Designing a nanobody against a HIT family protein from Flavobacteriaceae

Target sequence: MLQNCRRRQFFGFSNLNPNAKGHTLCIPKQEINKIFDINDDLYLGLMAFAKKIAIALEKSVPCKRIGMAVIGLEVPHAHVHLIPLNEMNEMRFENKVTLTPEEFLALVATIQGNL

Starting nanobody, numbered sequentially along the chain: QVQLAESGGGLVQPGGSLRLSCSASGGFFFGYLMGWYRQAPGKQRELVASIQNLLGITTNYADSVKGRFTISRDNVEKRVYLEMNNLKPEDTAVYYCNAFSLLDNYWGQGTQVTVSS

In silico complex, binder last:
């Protein structure tokens, strides 16, 4: 199911410059700037896709919960942030954590295994 | 489906320079972690450099190439480049372009780089 959604409409990307380990973006294939300009079916589909990714993230990263936010001012392509949260400051984009390339690839493999 | 094609490999003397290029076609390019890997005969494929343009540009480099190699990308033309300077015999390998995401892992066919007197 998730793979079929990806082929039709949506992608998931782990962020190499994350607010917290597991910071992930869910992005519609349709290139549209503002999230609320997408049609309702695509919007609902994006939210369902994001929920499915969030469930995998919660299994993959120790956290209290997965935070979700749509902002959109940094990149002119609609996207949904999913951020594993233990503290409120992890929703602040000035705060970053560093992963080695090895840690990043291992984390992505763990998320992929829980999809 | 993303298809990747590398070019720019060749034979070069130690201390020389090469610029590898990778073109991406047939799919979505934005957000992928783009990378260059290399594999010498009898060795495992290893990461050389990676670049992601998702919320800004982030790069990573293997320790063995820091200061000598530079990765860059052109999102309009859907190309990734590896500028290789001060090449050494140990840089001899087949170099592969990679596009990586949560759901996707695409590889090119590779381009040979040979550093030899």
């Amino acid at each position: 199911m998730l793979q079929n959604c990806r082929r039709r409409q949506f992608f998931g990307f782990s962020n190499l410059n994350p607010n917290a380990k597991g910071h992930t973006l869910c992005i519609p294939k349709q290139e549209i700037n503002k999230i609320f300009d997408i049609n309702d079916d695509l919007y609902l589909g994006l939210m369902a896709f994001a929920k499915k990714i969030a469930i995998a993230l919660e299994k993959s990263v120790p956290c209290k919960r997965i935070g979700m936010a749509v902002i959109g001012l940094e990149v002119p392509h609609a996207h949904v942030h999913l951020i594993p949260l233990n503290e409120m400051n992890e929703m602040r984009f000035e705060n970053k954590v560093t992963l080695t390339p090895e840690e990043f690839l291992a984390l992505v493999a763990t998320i992929q295994g829980n999809l | 489906q993303v298809q990747l094609a590398e070019s720019g490999g060749g034979l070069v003397q130690p201390g020389g320079s090469l610029r590898l290029s990778c073109s991406a076609s047939g799919g979505f390019f934005f957000g992928y972690l783009m990378g260059w890997y290399r594999q010498a005969p009898g060795k495992q494929r290893e990461l050389v450099a990676s670049i992601q343009n998702l919320l800004g540009i982030t790069t990573n480099y293997a320790d063995s190439v820091k200061g000598r190699f530079t990765i860059s990308r052109d999102n309009v033309e859907k190309r990734v480049y590896l500028e290789m300077n001060n090449l050494k015999p140990e840089d001899t390998a087949v170099y592969y372009c990679n596009a990586f995401s949560l759901l996707d892992n695409y590889w090119g066919q590779g381009t040979q780089v040979t550093v030899s007197s």

All structures and binding effects described here came from computational prediction, not laboratory measurement.

Step 1. When introduced into this binder, F28L improved predicted binding. In CDR1, the phenylalanine had rested against target F11 and F13; leucine kept F11 and exchanged F13 for E31. An aromatic ring was evidently unnecessary here, though the contacts did not explain the gain. This variant became the baseline.

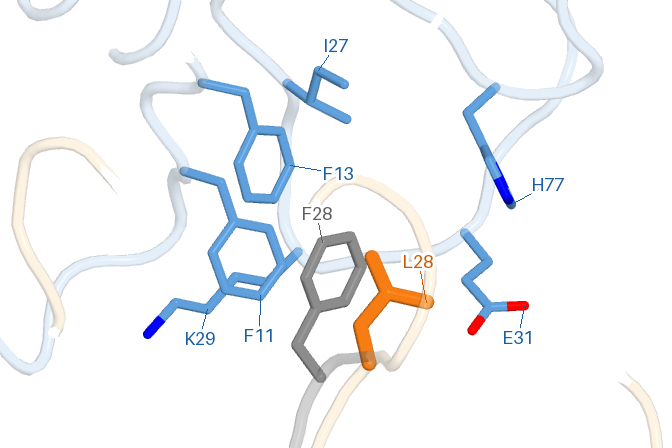
F28L near target F11, F13 and E31, with the old side chain gray, the new one orange and target residues blue. Dashes in these pictures mark polar contacts in a single prediction; the discussion ignores those that don't recur across predictions.

Step 2. Per the model, G31Y/Y32W/L103M probably lowered affinity. The new CDR1 tyrosine reached target F13, I27 and V75 and hydrogen-bonded to H77, while binder positions 32 and 103 kept their partners. However, binder F30 lost target V75, and binder L102 lost its backbone hydrogen bond to target Q112. Added contacts did not guarantee a better design, and the baseline stood.

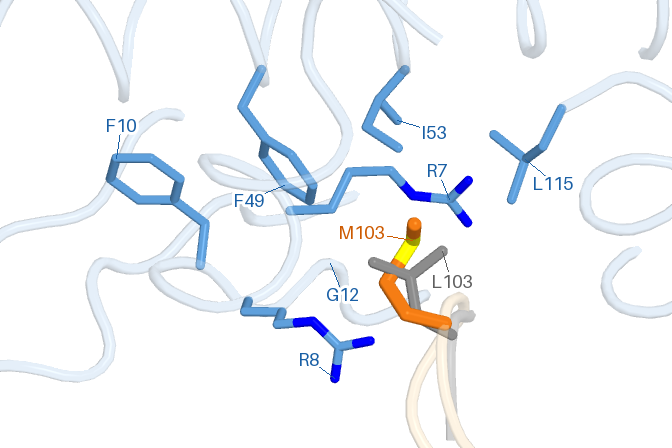
L103M with target R7, F10, F49 and I53.

Step 3. The predicted outcome of L33Q/F100H/D104V was a greatly destabilized complex, which the model could not place reliably. Binder L33 in CDR1 and F100 in CDR3 had touched the helical target residues F104 and V108, whereas binder D104 only grazed target F11. Putting polar groups against that greasy surface may have been costly.

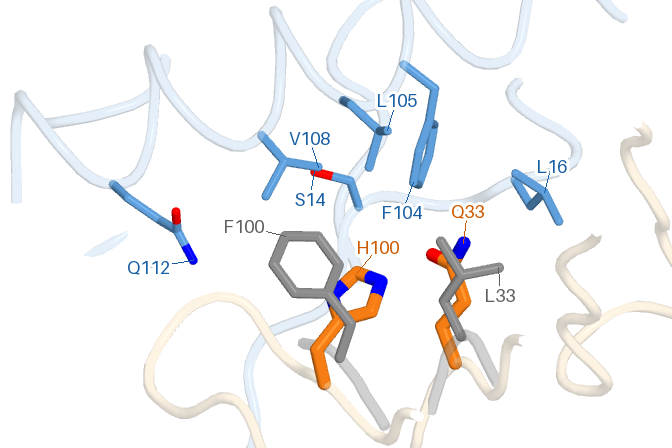
L33Q/F100H with target L16, F104, L105 and V108.

Step 4. The L55I/S101W/D104G variant seemed, in the model, to bind far less strongly than the baseline, and its position was uncertain. In CDR2, L55 had lain against target L25 and H81. In CDR3, S101 had touched target F13 and hydrogen-bonded through its backbone to Q112. Tryptophan may have been too bulky there, although no mutation was isolated.

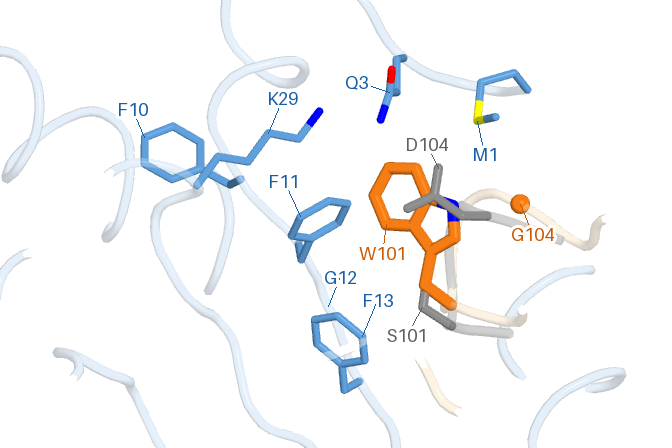
S101W/D104G with target F11, G12 and F13.

Step 5. In this binder, S50Y/S101F/L103V severely impaired predicted binding, leaving no dependable arrangement. Aromatic rings replaced serines beside target L16 and F13, and valine shortened the CDR3 side chain that had reached target F49. Crowding, lost reach or both could have been responsible.

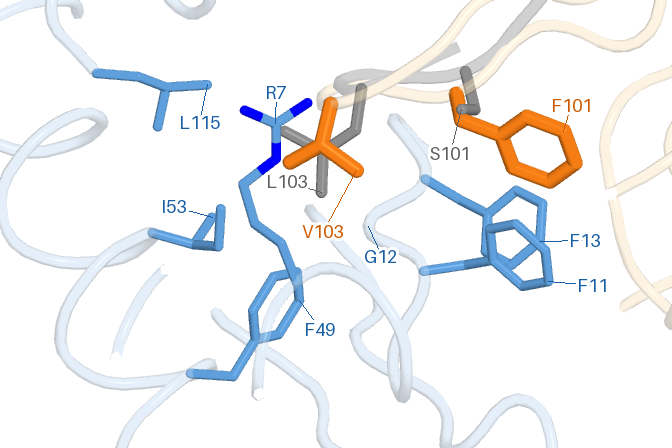
L103V/S101F with target F13, F49 and I53.

Step 6. According to the model, L54Q/L55F/L102F probably cut affinity sharply; no trustworthy complex emerged. Binder L54 had nestled among target F13, N15 and L25, while binder L102 had touched target I111 and paired backbone to backbone with G12. Making the former polar and enlarging both L55 and L102 plausibly disturbed a close fit.

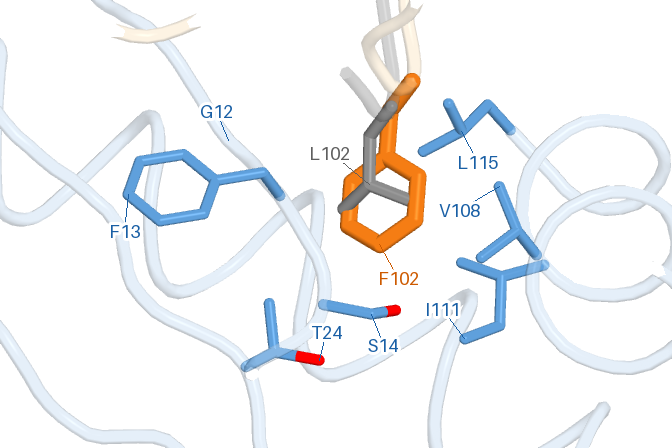
L102F with target G12, T24 and I111.

Step 7. The computed result of L33K was a much less stable complex with no reliable geometry. This single mutation put a charged side chain where leucine had met target F104. Burying a charge is expensive, so the result suggested a need for nonpolar character at binder position 33, consistent with step 3.

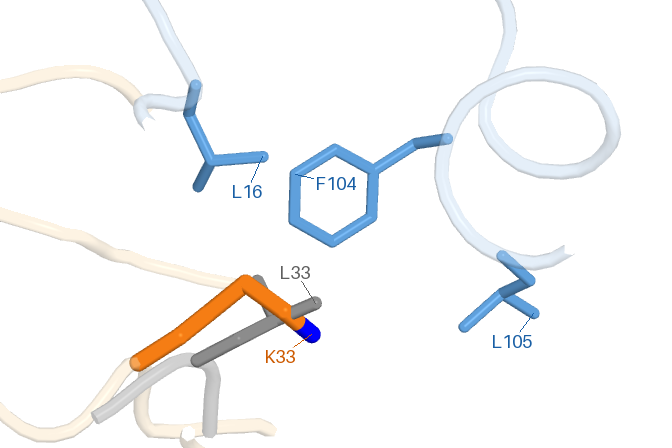
L33K with target L16, F104 and L105.

Step 8. It appeared from the prediction that L55P/F100V/S101A bound much less strongly than the baseline. Proline kept target L25 and gained N15 but lost H81, and valine lost hold of target V108. Alanine preserved the backbone bond to target Q112 but no longer touched F13. Thinner packing or proline's backbone constraint may have outweighed the contacts gained elsewhere.

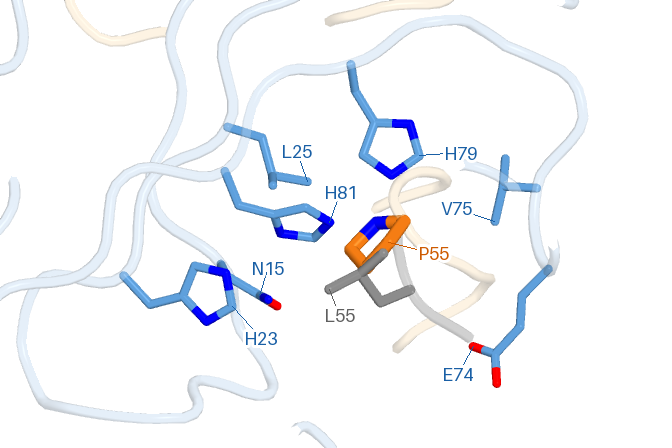
L55P with target N15, L25 and H81.

Step 9. Introduced alone, G31S impaired predicted binding. Serine touched target F13 more fully than glycine had, but neighboring binder F30 lost target V75, as in step 2. CDR1 may have depended on glycine's backbone freedom, since both replacements appeared in poorer designs despite making more contact.

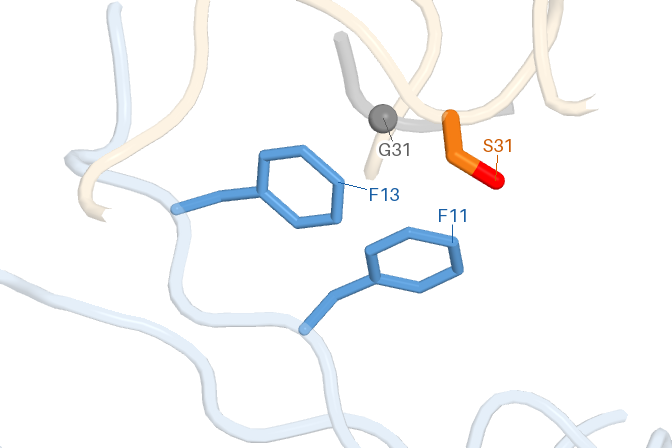
G31S with target F11 and F13.

Step 10. By the model's estimate, Q52K/L55N/L103M probably lowered affinity greatly, and the binder could not be positioned with confidence. Q52 in CDR2 had hydrogen-bonded to the backbone of target S14 and L16. Lysine cannot accept hydrogen bonds as glutamine does, and asparagine made binder position 55 polar. These were likelier causes than L103M, which had retained its contact in step 2.

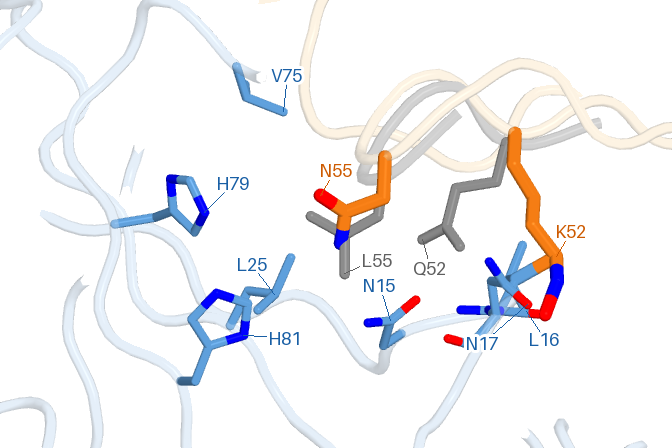
L55N/Q52K with target L16, L25 and H81.

Step 11. The modelled outcome of L55Y was a destabilized complex. Tyrosine reached target E74 and V75 and hydrogen-bonded to H79 and H81, but gave up L25. Binder L54 and T58 also lost target N15 and N17, respectively. The larger ring may have shifted CDR2 at a cost that its hydrogen bonds did not repay.

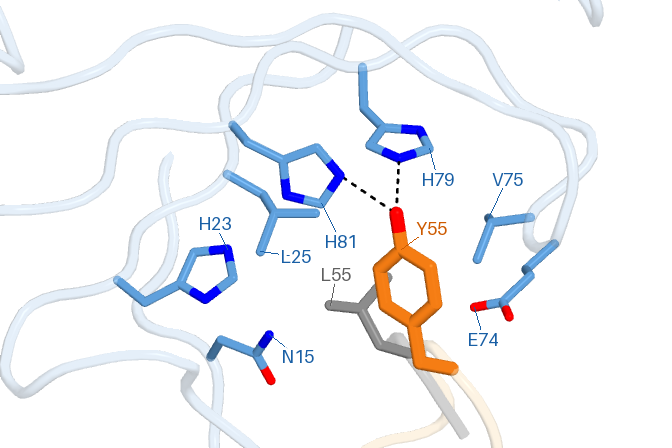
L55Y with target L25, E74, V75, H79 and H81.

Step 12. The L28F/I57S/S101N variant was predicted to bind less strongly than the baseline. The restored phenylalanine touched target F11 and K29, binder position 57 remained without a steady partner, and asparagine kept serine's contacts with target F13 and Q112. Reversing step 1 could have contributed, but the other mutations could not be excluded.

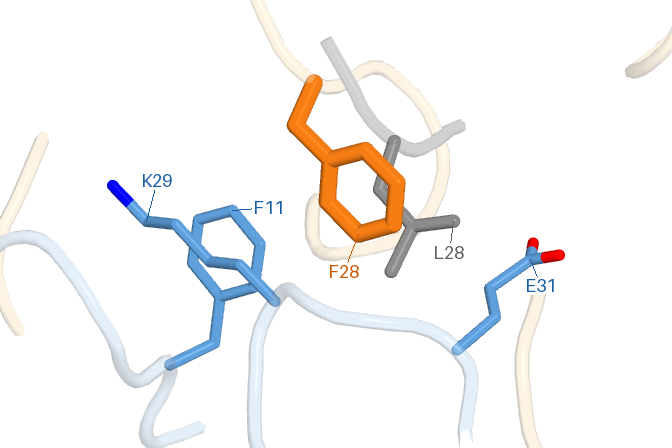
L28F with target F11, K29 and E31.

Step 13. Placed in this binder, L55Y/S101Q/L102Y badly impaired predicted binding and left the docking unresolved. L55Y alone had been less damaging, which pointed to an added cost from the CDR3 mutations. Their larger side chains may have obstructed the close approach to target G12 and F13.

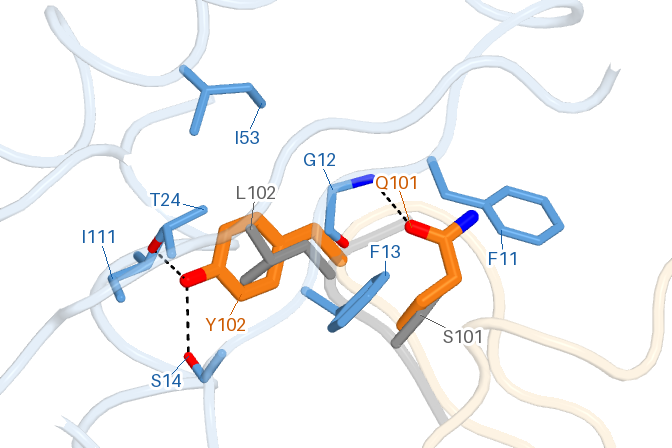
L102Y/S101Q with target G12, F13 and I111.

Step 14. Per the model, L28I/L55A/F100I probably left affinity about the same. Binder I28 kept target F11, A55 lost target L25 and H81, and I100 only brushed the target helix around V108. Binder L102 gained target F13 but lost its bond to Q112. Leucine at 55 was apparently dispensable in this combination, although the contacts did not explain why. The baseline was retained.

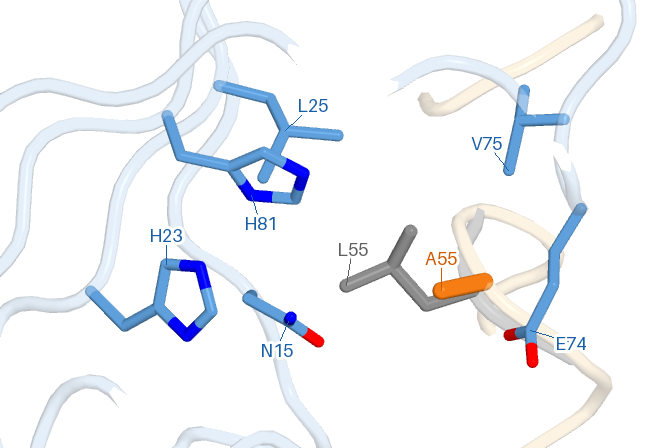
L55A with target L25, V75 and H81.

Step 15. The predicted effect of L28H/S50D/L103Y was severe destabilization, with no credible placement of the binder. Histidine brought polarity beside target F11, aspartate put a charge near L16, and tyrosine added bulk against F49. Any of these could have suited its nonpolar neighbor poorly.

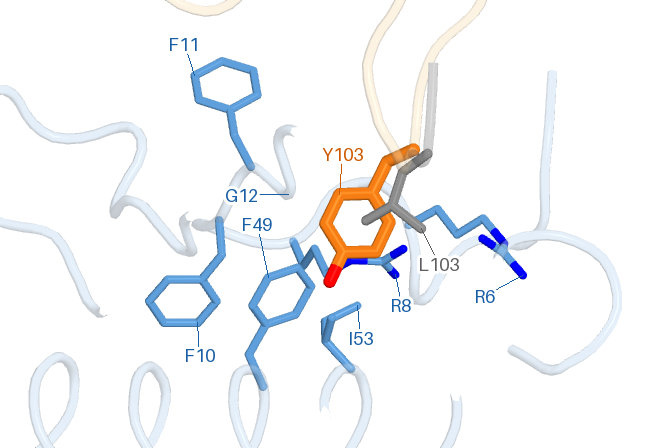
L103Y, laid onto the earlier design's pose, with target F10, F49 and I53.

Step 16. In the prediction, L33I/L54A/D104S seemed to bind far less strongly than the baseline and had no well-defined position. Alanine removed most of the side chain that had met target F13, N15 and L25, while isoleucine changed the shape facing target F104. Lost packing was a plausible cause, but the share of each mutation remained unknown.

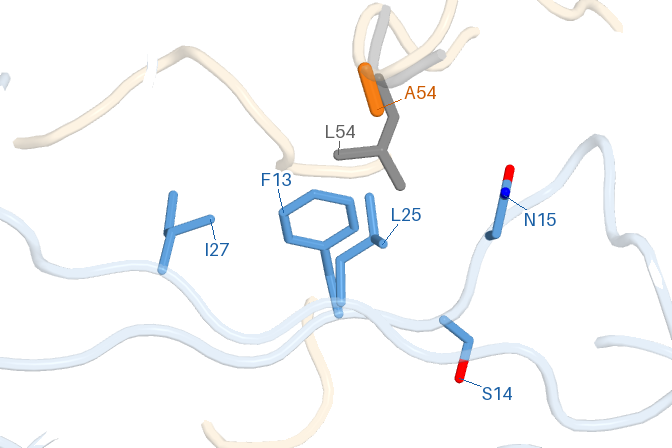
L54A with target F13, N15 and L25.

Step 17. When introduced together, F30L/Y32M/F100L improved predicted binding. Binder L30 gave up steady contact with target I27 and V75, M32 kept target F13 but not F11, and L100 kept target V108. Binder framework residues Y37 and L47 gained target L105, while binder L102 lost its bond to Q112. Slimmer side chains may have let the binder settle better, though the same framework contacts had appeared in the poorer step 9 design. All three mutations entered the new baseline.

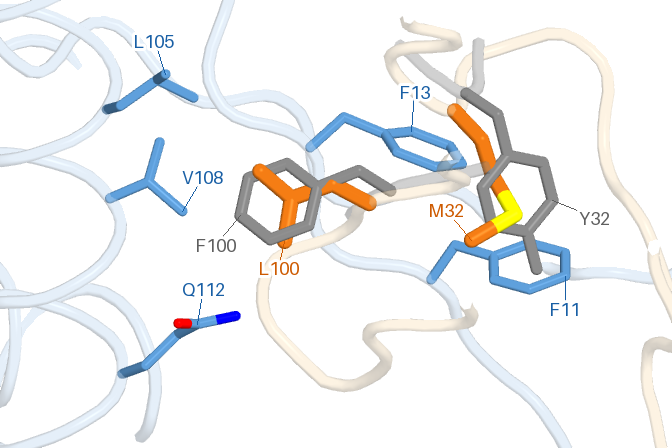
F100L/Y32M with target F11, F13, L105 and V108.

Step 18. The model indicated that L55G probably lowered affinity relative to this new baseline. Leucine had touched target L25, H79 and H81, whereas glycine merely skimmed E74 and V75, and binder L47 lost target L105. Since alanine had been tolerated in step 14, added loop flexibility may have mattered alongside lost packing. Leucine was kept.

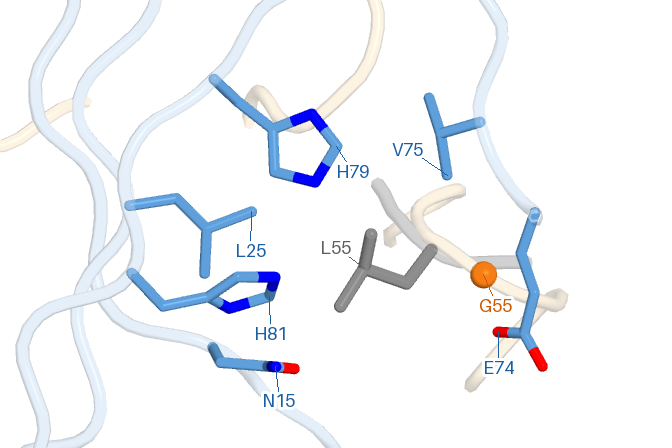
L55G with target L25, E74, V75, H79 and H81.

The best design came from step 17 and carried F28L/F30L/Y32M/F100L. Its predicted binding was far better than that of the starting nanobody, with moderate confidence in the modelled interface.

Final sequence: QVQLAESGGGLVQPGGSLRLSCSASGGLFLGMLMGWYRQAPGKQRELVASIQNLLGITTNYADSVKGRFTISRDNVEKRVYLEMNNLKPEDTAVYYCNALSLLDNYWGQGTQVTVSS

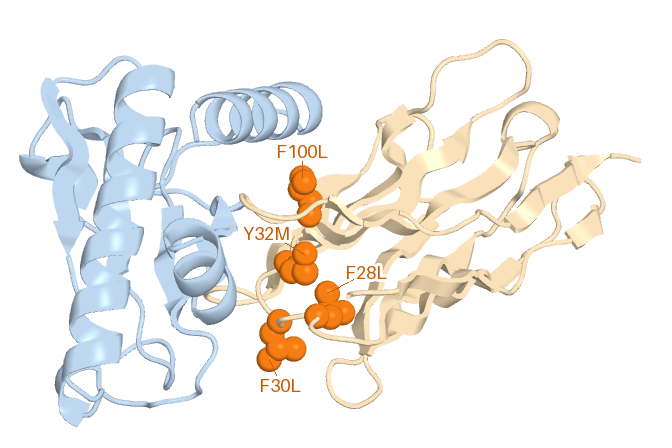
The final complex, with the target pale blue, the binder pale orange and side chains that differ from the start as orange spheres.

Overall, the predictions favored a largely nonpolar interface built from medium-sized side chains. On the target's strands and adjoining loops, binder M32 and L54 covered F13, and binder L55 met L25, H79 and H81. Binder Q52 supplied hydrogen bonds to the target backbone, with binder T58 and N60 resting on target L16. On the helical side, binder L33 met target F104, binder Y37 and L47 met L105, and binder L100 met V108. In CDR3, the favored arrangement was a small S101 with its backbone bonded to target Q112, followed by L102 paired with target G12 and L103 against target F49.

The predictions also favored leucine over phenylalanine at binder position 28 and, as a group, aliphatic side chains at 30, 32 and 100. Single mutations argued against lysine at 33, serine in place of G31, and tyrosine or glycine at 55. Less direct evidence, from combined mutations, argued against aromatic bulk at 50 and 101 to 103, and against replacing Q52 or L54.